# Building a minibinder against a PatA-like N-terminal domain, one mutation at a time

The target is a PatA-like N-terminal domain-containing protein from an unclassified Nitrospirota bacterium.

Target: MATGTLTVRTADAEKSVHMKDGQIIYASSTDAQDRLGEILIKDGKLSRENLETALQLHKRAGGFKKLGALLVEKGFVGPKELFAGLKIQVKEIIYSLFLEESAQYRFEENLPPDIIQLQINIEELIVEIIQRIKQEA

Starting binder, 89 residues: MAEEYFREAERRFEEMRRAAGNDEAALAFLEVVEKIFTTALLDIDDMNVSDEKKRKLYKKLRNFLKLVKRFFLMFVEAEKKKKKRRRSQ

The two are predicted to dock like this:
Amino acid sequence: MATGTLTVRTADAEKSVHMKDGQIIYASSTDAQDRLGEILIKDGKLSRENLETALQLHKRAGGFKKLGALLVEKGFVGPKELFAGLKIQVKEIIYSLFLEESAQYRFEENLPPDIIQLQINIEELIVEIIQRIKQEA
Amino acid sequence: MAEEYFREAERRFEEMRRAAGNDEAALAFLEVVEKIFTTALLDIDDMNVSDEKKRKLYKKLRNFLKLVKRFFLMFVEAEKKKKKRRRSQ
């Protein structure tokens, strides 16, 4: 069962895909496009007012508590809606990876501590990404 | 135009199958994924859009298959290490 981190570095960003036991469990990017809050607003699950409140609390916490945890703790989103939004964010990061024409790749067998562990079916993800590619026509 | 992209995909799946060896679970995964990519290539070929748009879509699909291959080879290497550790005990 594959466990580890594939890291893709470009001129603009560093993006990582984390796998555990052959499944994709999370992905991240260093660019300024962390969009969890905006994804949840677009999906109708979070108000902009509540997002702004959570962002202020997140800033004061200084990284002690993740934004998603704050959103659920304050009751601004349910846990199910949070995980759906996180899956969307992960899929968007992975979708952006194959648009990279020039990148450096690195593999490490370890995972960062304290990462969120989603479970994303790889075959289903492949179908979804291909559908998005075809719909760009 | 599509012929070149079909041949490229075939080569990549052959490489992945070769790396998988006789790992039945890995081969079963590749069978499913190859059908998905082959169907996608056929669907793009049948689209009523310009050749330039088709080529753009083919290139995106090729880049996505390259990413899938990188992940697959990572999985295969991890399984080979696991088998070596068991034998050395």
């Amino acid at each position: 069962m594959a466990t580890g981190t594939l890291t893709v570095r470009t001129a603009d960003a560093e993006k990582s895909v984390h796998m555990k036991d052959g499944q994709i469990i999370y992905a991240s990017s260093t660019d300024a496009q962390d969009r969890l809050g905006e994804i949840l607003i677009k999906d109708g699950k979070l108000s902009r007012e509540n997002l702004e409140t959570a962002l202020q609390l997140h800033k004061r916490a200084g990284g002690f508590k993740k934004l998603g945890a704050l959103l659920v703790e304050k009751g601004f989103v349910g846990p199910k809606e949070l995980f759906a939004g996180l899956k969307i964010q992960v899929k968007e990061i992975i979708y952006s990876l194959f648009l990279e024409e020039s990148a450096q790749y690195r593999f490490e067998e370890n995972l960062p501590p304290d990462i969120i562990q989603l479970q994303i079916n790889i075959e289903e993800l492949i179908v979804e990404i291909i559908q998005r590619i075809k719909q760009e026509a | 135009m599509a012929e070149e992209y079909f041949r490229e995909a075939e080569r990549r799946f052959e490489e992945m199958r070769r790396a998988a060896g006789n790992d039945e679970a890995a081969l079963a995964f590749l069978e499913v994924v190859e059908k998905i990519f082959t169907t996608a290539l056929l669907d793009i070929d049948d689209m009523n859009v310009s050749d330039e748009k088709k080529r753009k879509l083919y290139k995106k699909l090729r880049n996505f298959l390259k990413l899938v291959k990188r992940f697959f080879l990572m999985f295969v290497e991890a399984e080979k290490k696991k088998k070596k550790r068991r034998r050395s005990q």

Nothing here was measured at the bench: the structures and the effects on binding are all computed predictions.

## The I126 and I130 surface

Step 1 is A40I, on helix 2 of the binder. With A40I, the binder is predicted to rank far below the incumbent, which at this point is the starting design. In the incumbent, A40 is a small side chain resting against the target's I130. The isoleucine version gives no reliable placement at the interface, so there are no new contacts to read. My inference is about size: isoleucine is much bulkier than alanine, and there may be no room for the extra carbons this close to I130. A40 stays.

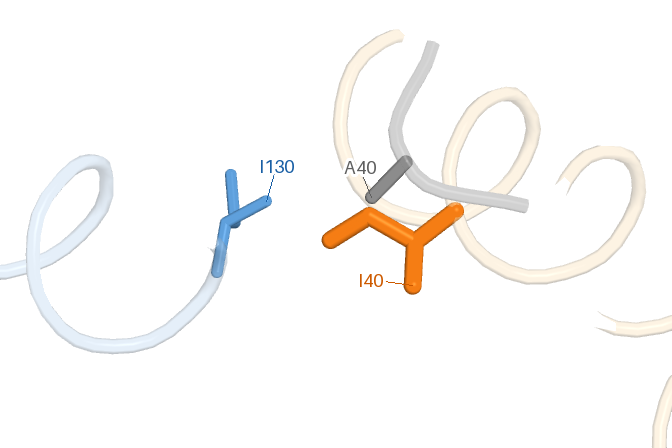
Close-up of A40I beside the target's I130, with the old side chain in gray, the new one in orange and the target in blue. Each close-up shows one of several predicted models, with close polar atoms joined by dashes; some don't hold up in repeat predictions, and the text doesn't count them.

Step 2 is V68W, on helix 3. Relative to the incumbent, V68W is predicted to weaken the association with the target. V68 sits against I126. The tryptophan covers more, reaching both I122 and I126, and the neighboring L67 picks up Y105. The costs are on helix 2 and just after it: F37 loses I126 and I130, and M47 loses K134. A plausible reading is that the large tryptophan takes up space F37 was using, so one residue gains at the expense of another. V68 stays.

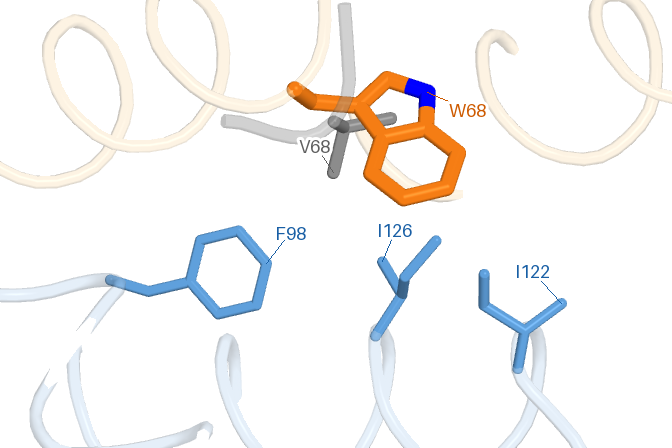
Close-up of V68W, with the target's F98, I122 and I126 drawn.

Step 3 is F37K, back on helix 2. Think of F37K as a predicted downgrade to binding. F37 packs its ring on I126 and I130, and the lysine that replaces it makes no lasting contact with the target. M47 also loses K134, while K60 and N63 both lose F98; F71 gains Y105, which doesn't make up for it. The likely reason is polarity: a charged side chain has little to gain from a pair of isoleucines. F37 stays.

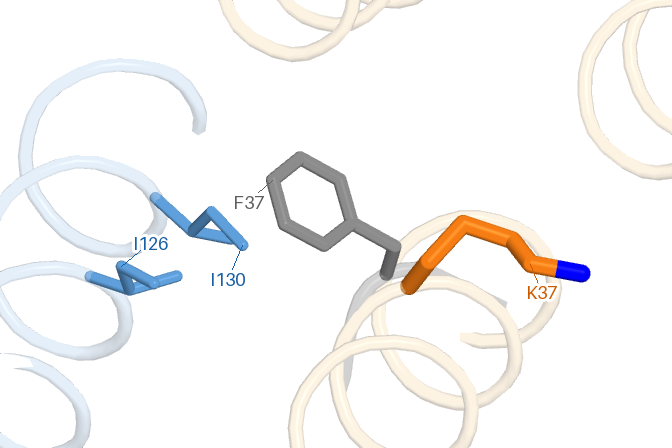
Close-up of F37K, with the target's I126 and I130 drawn.

## The F98 to Y105 stretch

Step 4 is L67I, on helix 3. With L67I, the binder is expected to rank alongside the incumbent. L67 packs on the target's L97, while the isoleucine packs on F98 next door. K60 and N63 lose their own packing on F98. Leucine and isoleucine are equally greasy and the same size, which probably explains why so little changes overall. A tie doesn't displace the incumbent, so L67 stays.

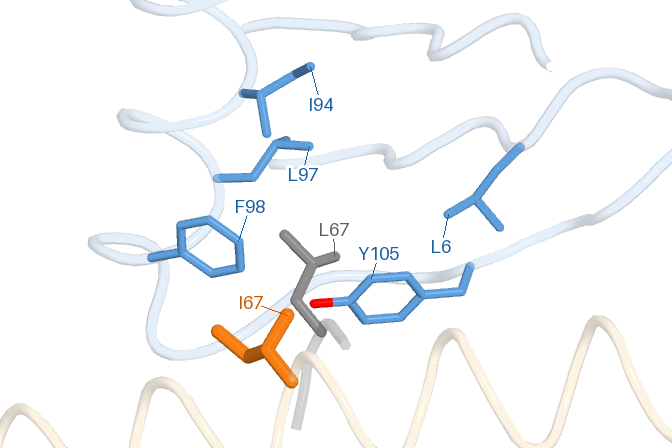
Close-up of L67I, with target residues including L97, F98 and Y105 drawn.

Step 5 is R70D, also on helix 3. Relative to the incumbent, R70D is not predicted to alter the association with the target. R70 lies against the ring of Y105, and the shorter aspartate only grazes it. F71 loses V17 as well. Even reversing the charge here makes no clear difference, which suggests that the arginine's contact with Y105 contributes little. R70 stays.

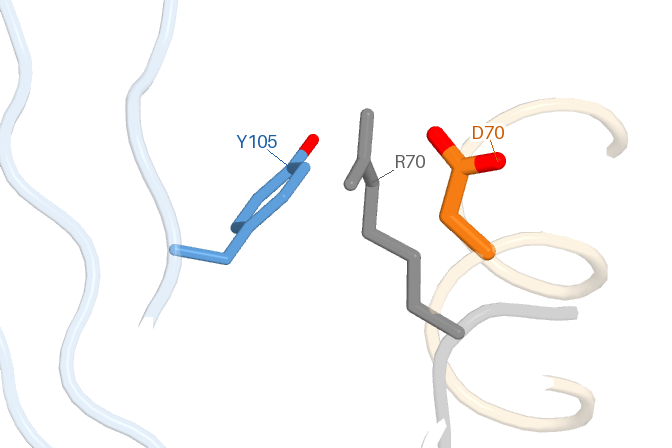
Close-up of R70D, with the target's Y105 drawn.

Step 6 combines N63F and F71G, both on helix 3. Think of the pair as a large predicted downgrade to binding. N63 both packs on F98 and hydrogen-bonds to its backbone; the phenylalanine keeps the packing but has no polar group on its side chain to keep the bond. F71 packs on L6, V17 and M19, and glycine, with no side chain to offer, leaves only a faint touch on L6. K60 loses F98 too. Losing a whole aromatic ring looks like the heavier cost, but the two mutations were never separated, so that remains a guess. N63 and F71 stay.

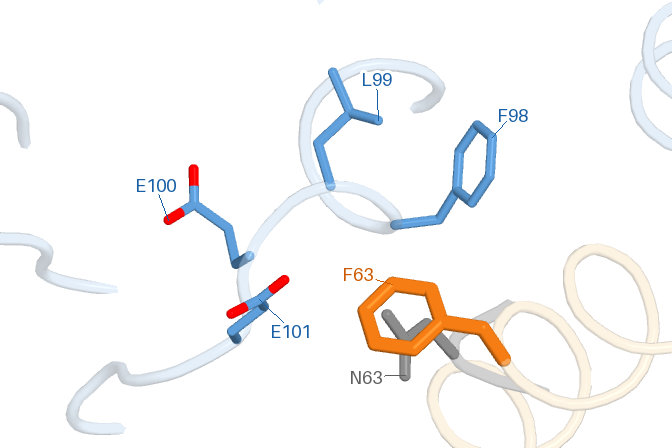
Close-up of N63F, with the target's F98, L99, E100 and E101 drawn.

Step 7 combines F64M and L67N, again on helix 3. With both mutations, the binder is predicted to rank above the incumbent. F64 packs on F98, I126, I129, I130 and I133, and the methionine holds all of these except I133. L67 packs on L97; the asparagine instead packs on F98 and hydrogen-bonds to the backbone of F98 and E100. Around them, N63 now hydrogen-bonds to the backbone of L99, V68 packs on F98, and R70 hydrogen-bonds to Y105. On the other side of the ledger, M47 loses K134, and K60 and N63 lose their packing on F98. The new hydrogen bonds are a reasonable explanation, since asparagine can pair with exposed backbone and leucine can't, but the credit belongs to the pair. Both mutations are carried forward into a new incumbent.

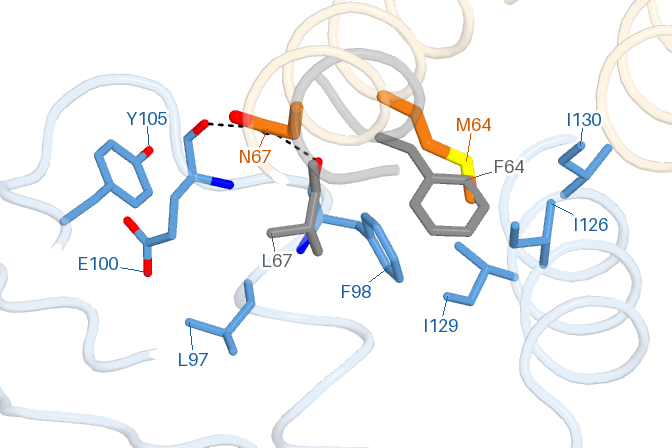
Close-up of F64M and L67N, with target residues including F98, E100, I126 and I130 drawn.

Step 8 combines F37Y on helix 2 with F71H on helix 3. Relative to the new incumbent, the pair is predicted to weaken the association with the target by a wide margin. F37 now packs on I130, and F71 on L6, L97, F98 and Y105. Neither replacement can be placed reliably, so the contacts don't explain the drop. Both mutations bring polarity to greasy positions, which may be the trouble, though nothing here says which of them matters more. F37 and F71 stay.

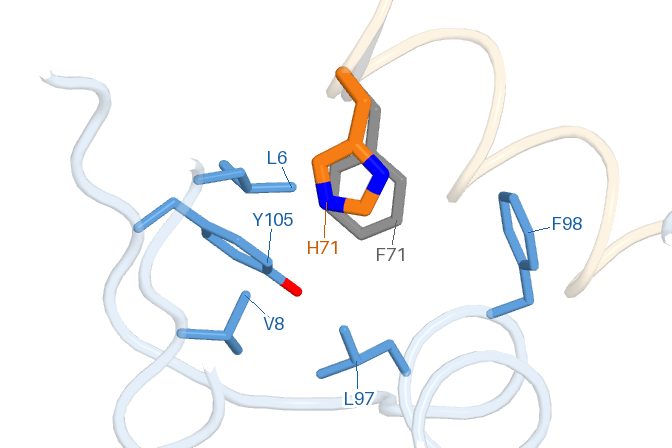
Close-up of F71H, laid onto the earlier design's pose, with target residues including L6, F98 and Y105 drawn.

Step 9 is N63L, on helix 3. Think of N63L as a predicted upgrade to binding. In the incumbent, N63 hydrogen-bonds to the backbone of L99. The leucine gives that up and packs on L99 and E101 instead, while R70 loses its hydrogen bond to Y105. Two polar contacts go and the prediction still improves, so greasy packing seems to be worth more at this spot. N63L is carried forward, joining F64M and L67N in the incumbent.

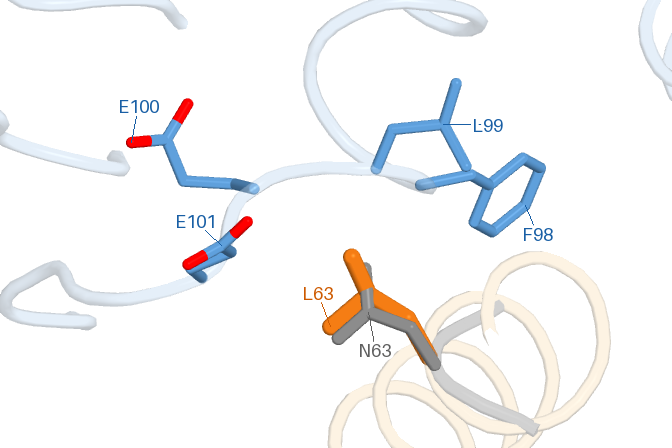
Close-up of N63L, with the target's F98, L99, E100 and E101 drawn.

Step 10 is V68F, on helix 3. With V68F, the binder is expected to rank alongside the incumbent. V68 packs on F98, and the phenylalanine keeps that contact and adds I126. No other contact is reported lost, unlike with the larger tryptophan of step 2, so a mid-sized ring apparently fits without adding much. V68 stays.

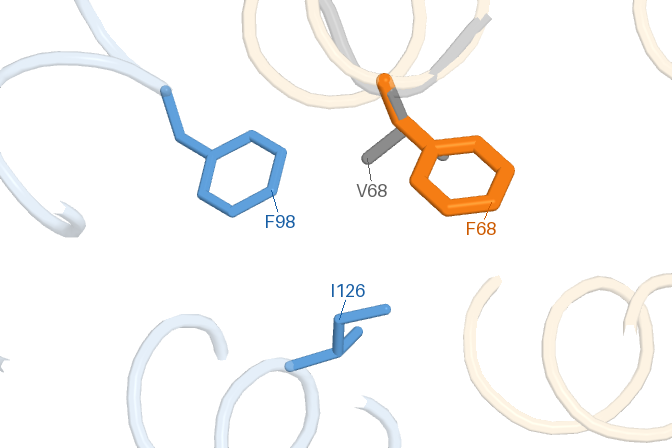
Close-up of V68F, with the target's F98 and I126 drawn.

## The I122 and E123 end, and K134

Step 11 combines F29L and D43Q, both on helix 2. Relative to the incumbent, the pair is predicted to weaken the association with the target severely. F29 packs on I122 and E123, and the leucine barely reaches I122. D43 forms a salt bridge with K134, which glutamine, being uncharged, reduces to a hydrogen bond. I36 gains I126 just as V33 loses it. Either change could plausibly hurt, and this step can't divide the blame. F29 and D43 stay.

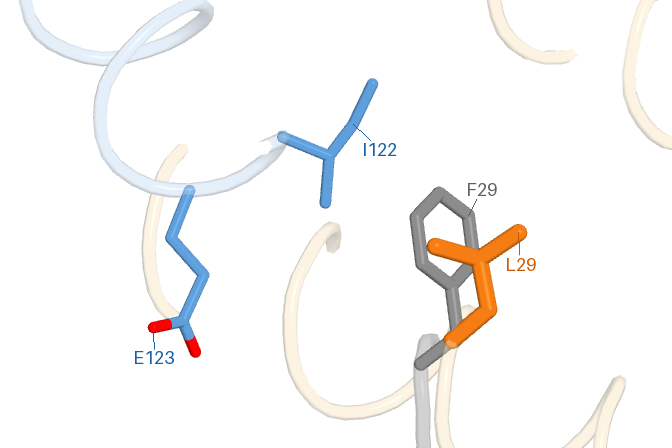
Close-up of F29L, with the target's I122 and E123 drawn.

Step 12 combines F29L with F71M on helix 3. Think of this pair, too, as a large predicted downgrade to binding. F29L shows the same shrunken contact with I122, and the same trade between I36 and V33. M71 still packs on L6, F98 and Y105, just as F71 does. That points suspicion at the lost ring at 29, but F29L was never tried alone, so the case isn't closed. F29 and F71 stay.

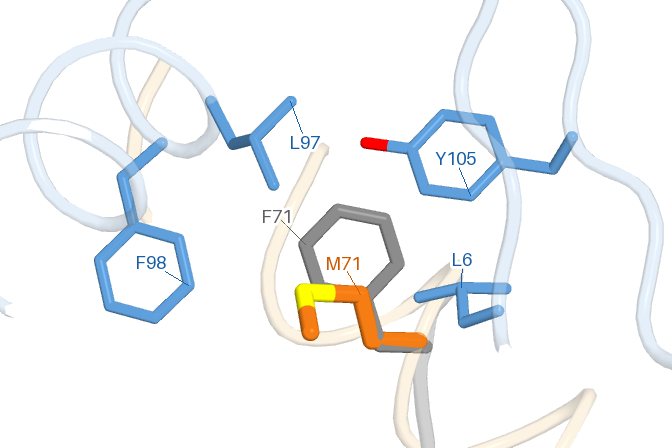
Close-up of F71M, with the target's L6, L97, F98 and Y105 drawn.

## Helix positions 31 and 41, then Y105 and M1

Step 13 is E31D, on helix 2. With E31D, the binder is expected to rank alongside the incumbent. Neither side chain holds a steady contact with the target, and the charge is unchanged. N67 gains a hydrogen bond to the backbone of L97, with no clear benefit. E31 stays.

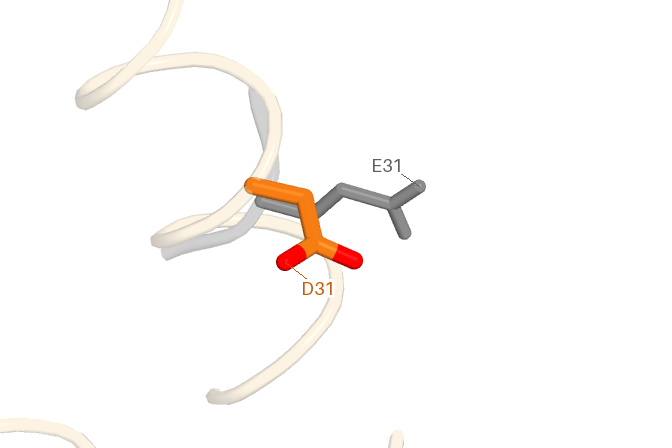
Close-up of E31D, where no target residue is close enough to be drawn.

Step 14 is L41F, on helix 2. Relative to the incumbent, L41F is not predicted to alter the association with the target. Leucine and phenylalanine alike make no steady contact here, so the added ring has nothing on the target to work with. L41 stays.

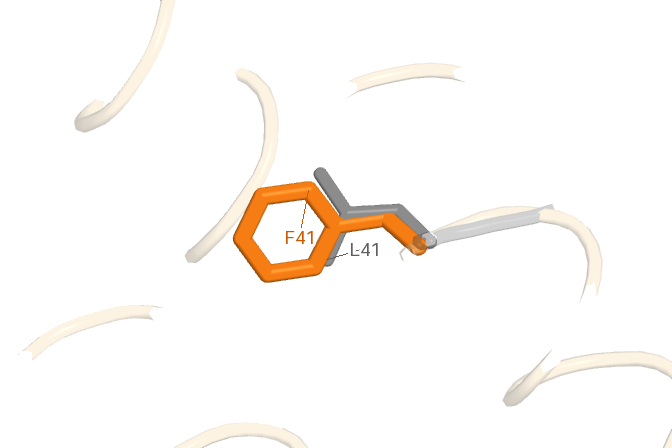
Close-up of L41F, where no target residue is close enough to be drawn.

Step 15 combines E4P on helix 1 with R70K on helix 3. Think of the pair as neutral for predicted binding. Position 4 has no steady target contact before or after, and K70 packs on Y105 as R70 does, with the same positive charge. E4 and R70 stay.

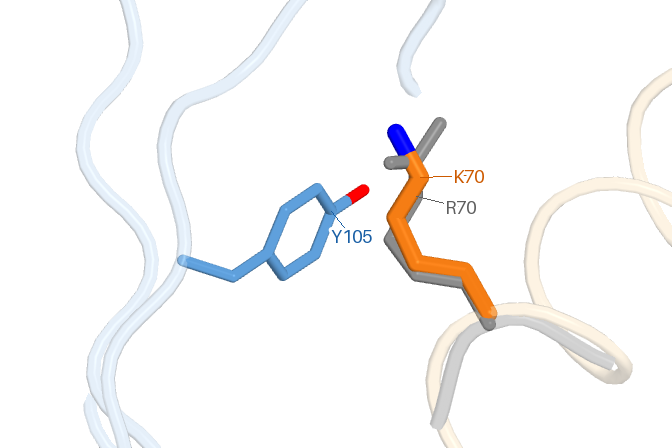
Close-up of R70K, with the target's Y105 drawn.

Step 16 is A25D, on helix 2. With A25D, the binder is expected to rank alongside the incumbent. A25 only brushes M1, whereas the aspartate packs on it, and R70 regains a hydrogen bond to Y105. These extra contacts seem too minor to register. A25 stays.

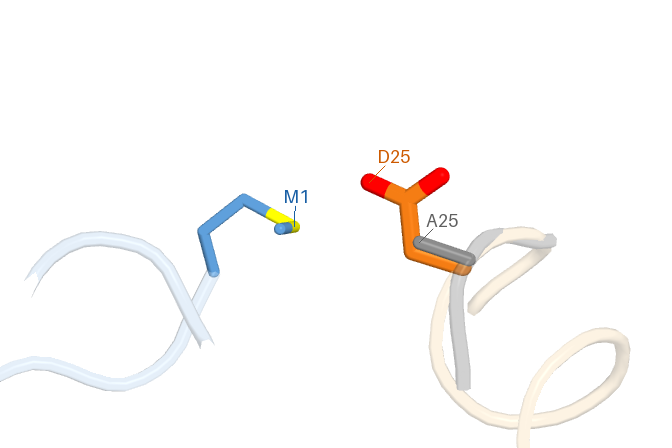
Close-up of A25D, with the target's M1 drawn.

## The final design and what this target wants

The overall best is the design from step 9: the starting binder plus F64M, L67N and N63L. It is predicted to rank far above the start.

Final binder: MAEEYFREAERRFEEMRRAAGNDEAALAFLEVVEKIFTTALLDIDDMNVSDEKKRKLYKKLRLMLKNVKRFFLMFVEAEKKKKKRRRSQ

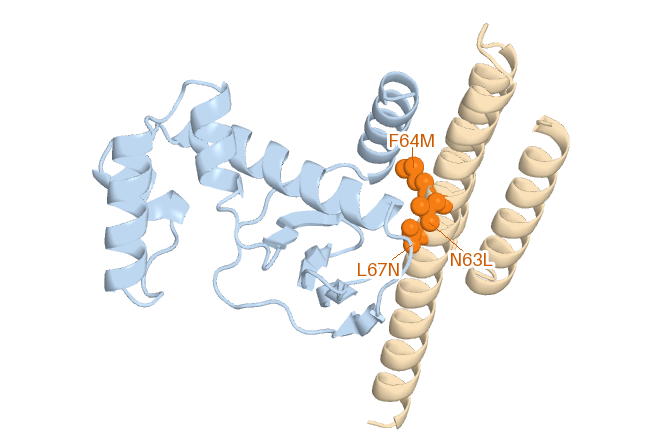
The whole final complex, with the target in pale blue, the binder in pale orange and the side chains that differ from the start as orange spheres.

The predictions favor a greasy face on helix 2, set against I122, I126, V127 and I130. Keep phenylalanine at 37, where lysine is predicted to hurt, and keep 40 small. Phenylalanine is also the safer choice at 29, though leucine was only tried there in pairs. Around this face, the modelled salt bridges of D43 with K134 and K60 with E136 are sensible to keep; only D43 was tested, and only alongside F29L.

On helix 3, the predictions favor leucine at 63 against L99 and E101, and the combination of methionine at 64 with asparagine at 67, which meets the backbone of F98 and E100. Position 68 accepts valine or phenylalanine, but avoid tryptophan. Keep phenylalanine at 71 against L6, F98 and Y105: glycine, histidine and methionine all appear in pairs that fare far worse, although none was tested alone. Position 70 is forgiving, and mutations at 31 or 41, away from the target, are unlikely to buy much.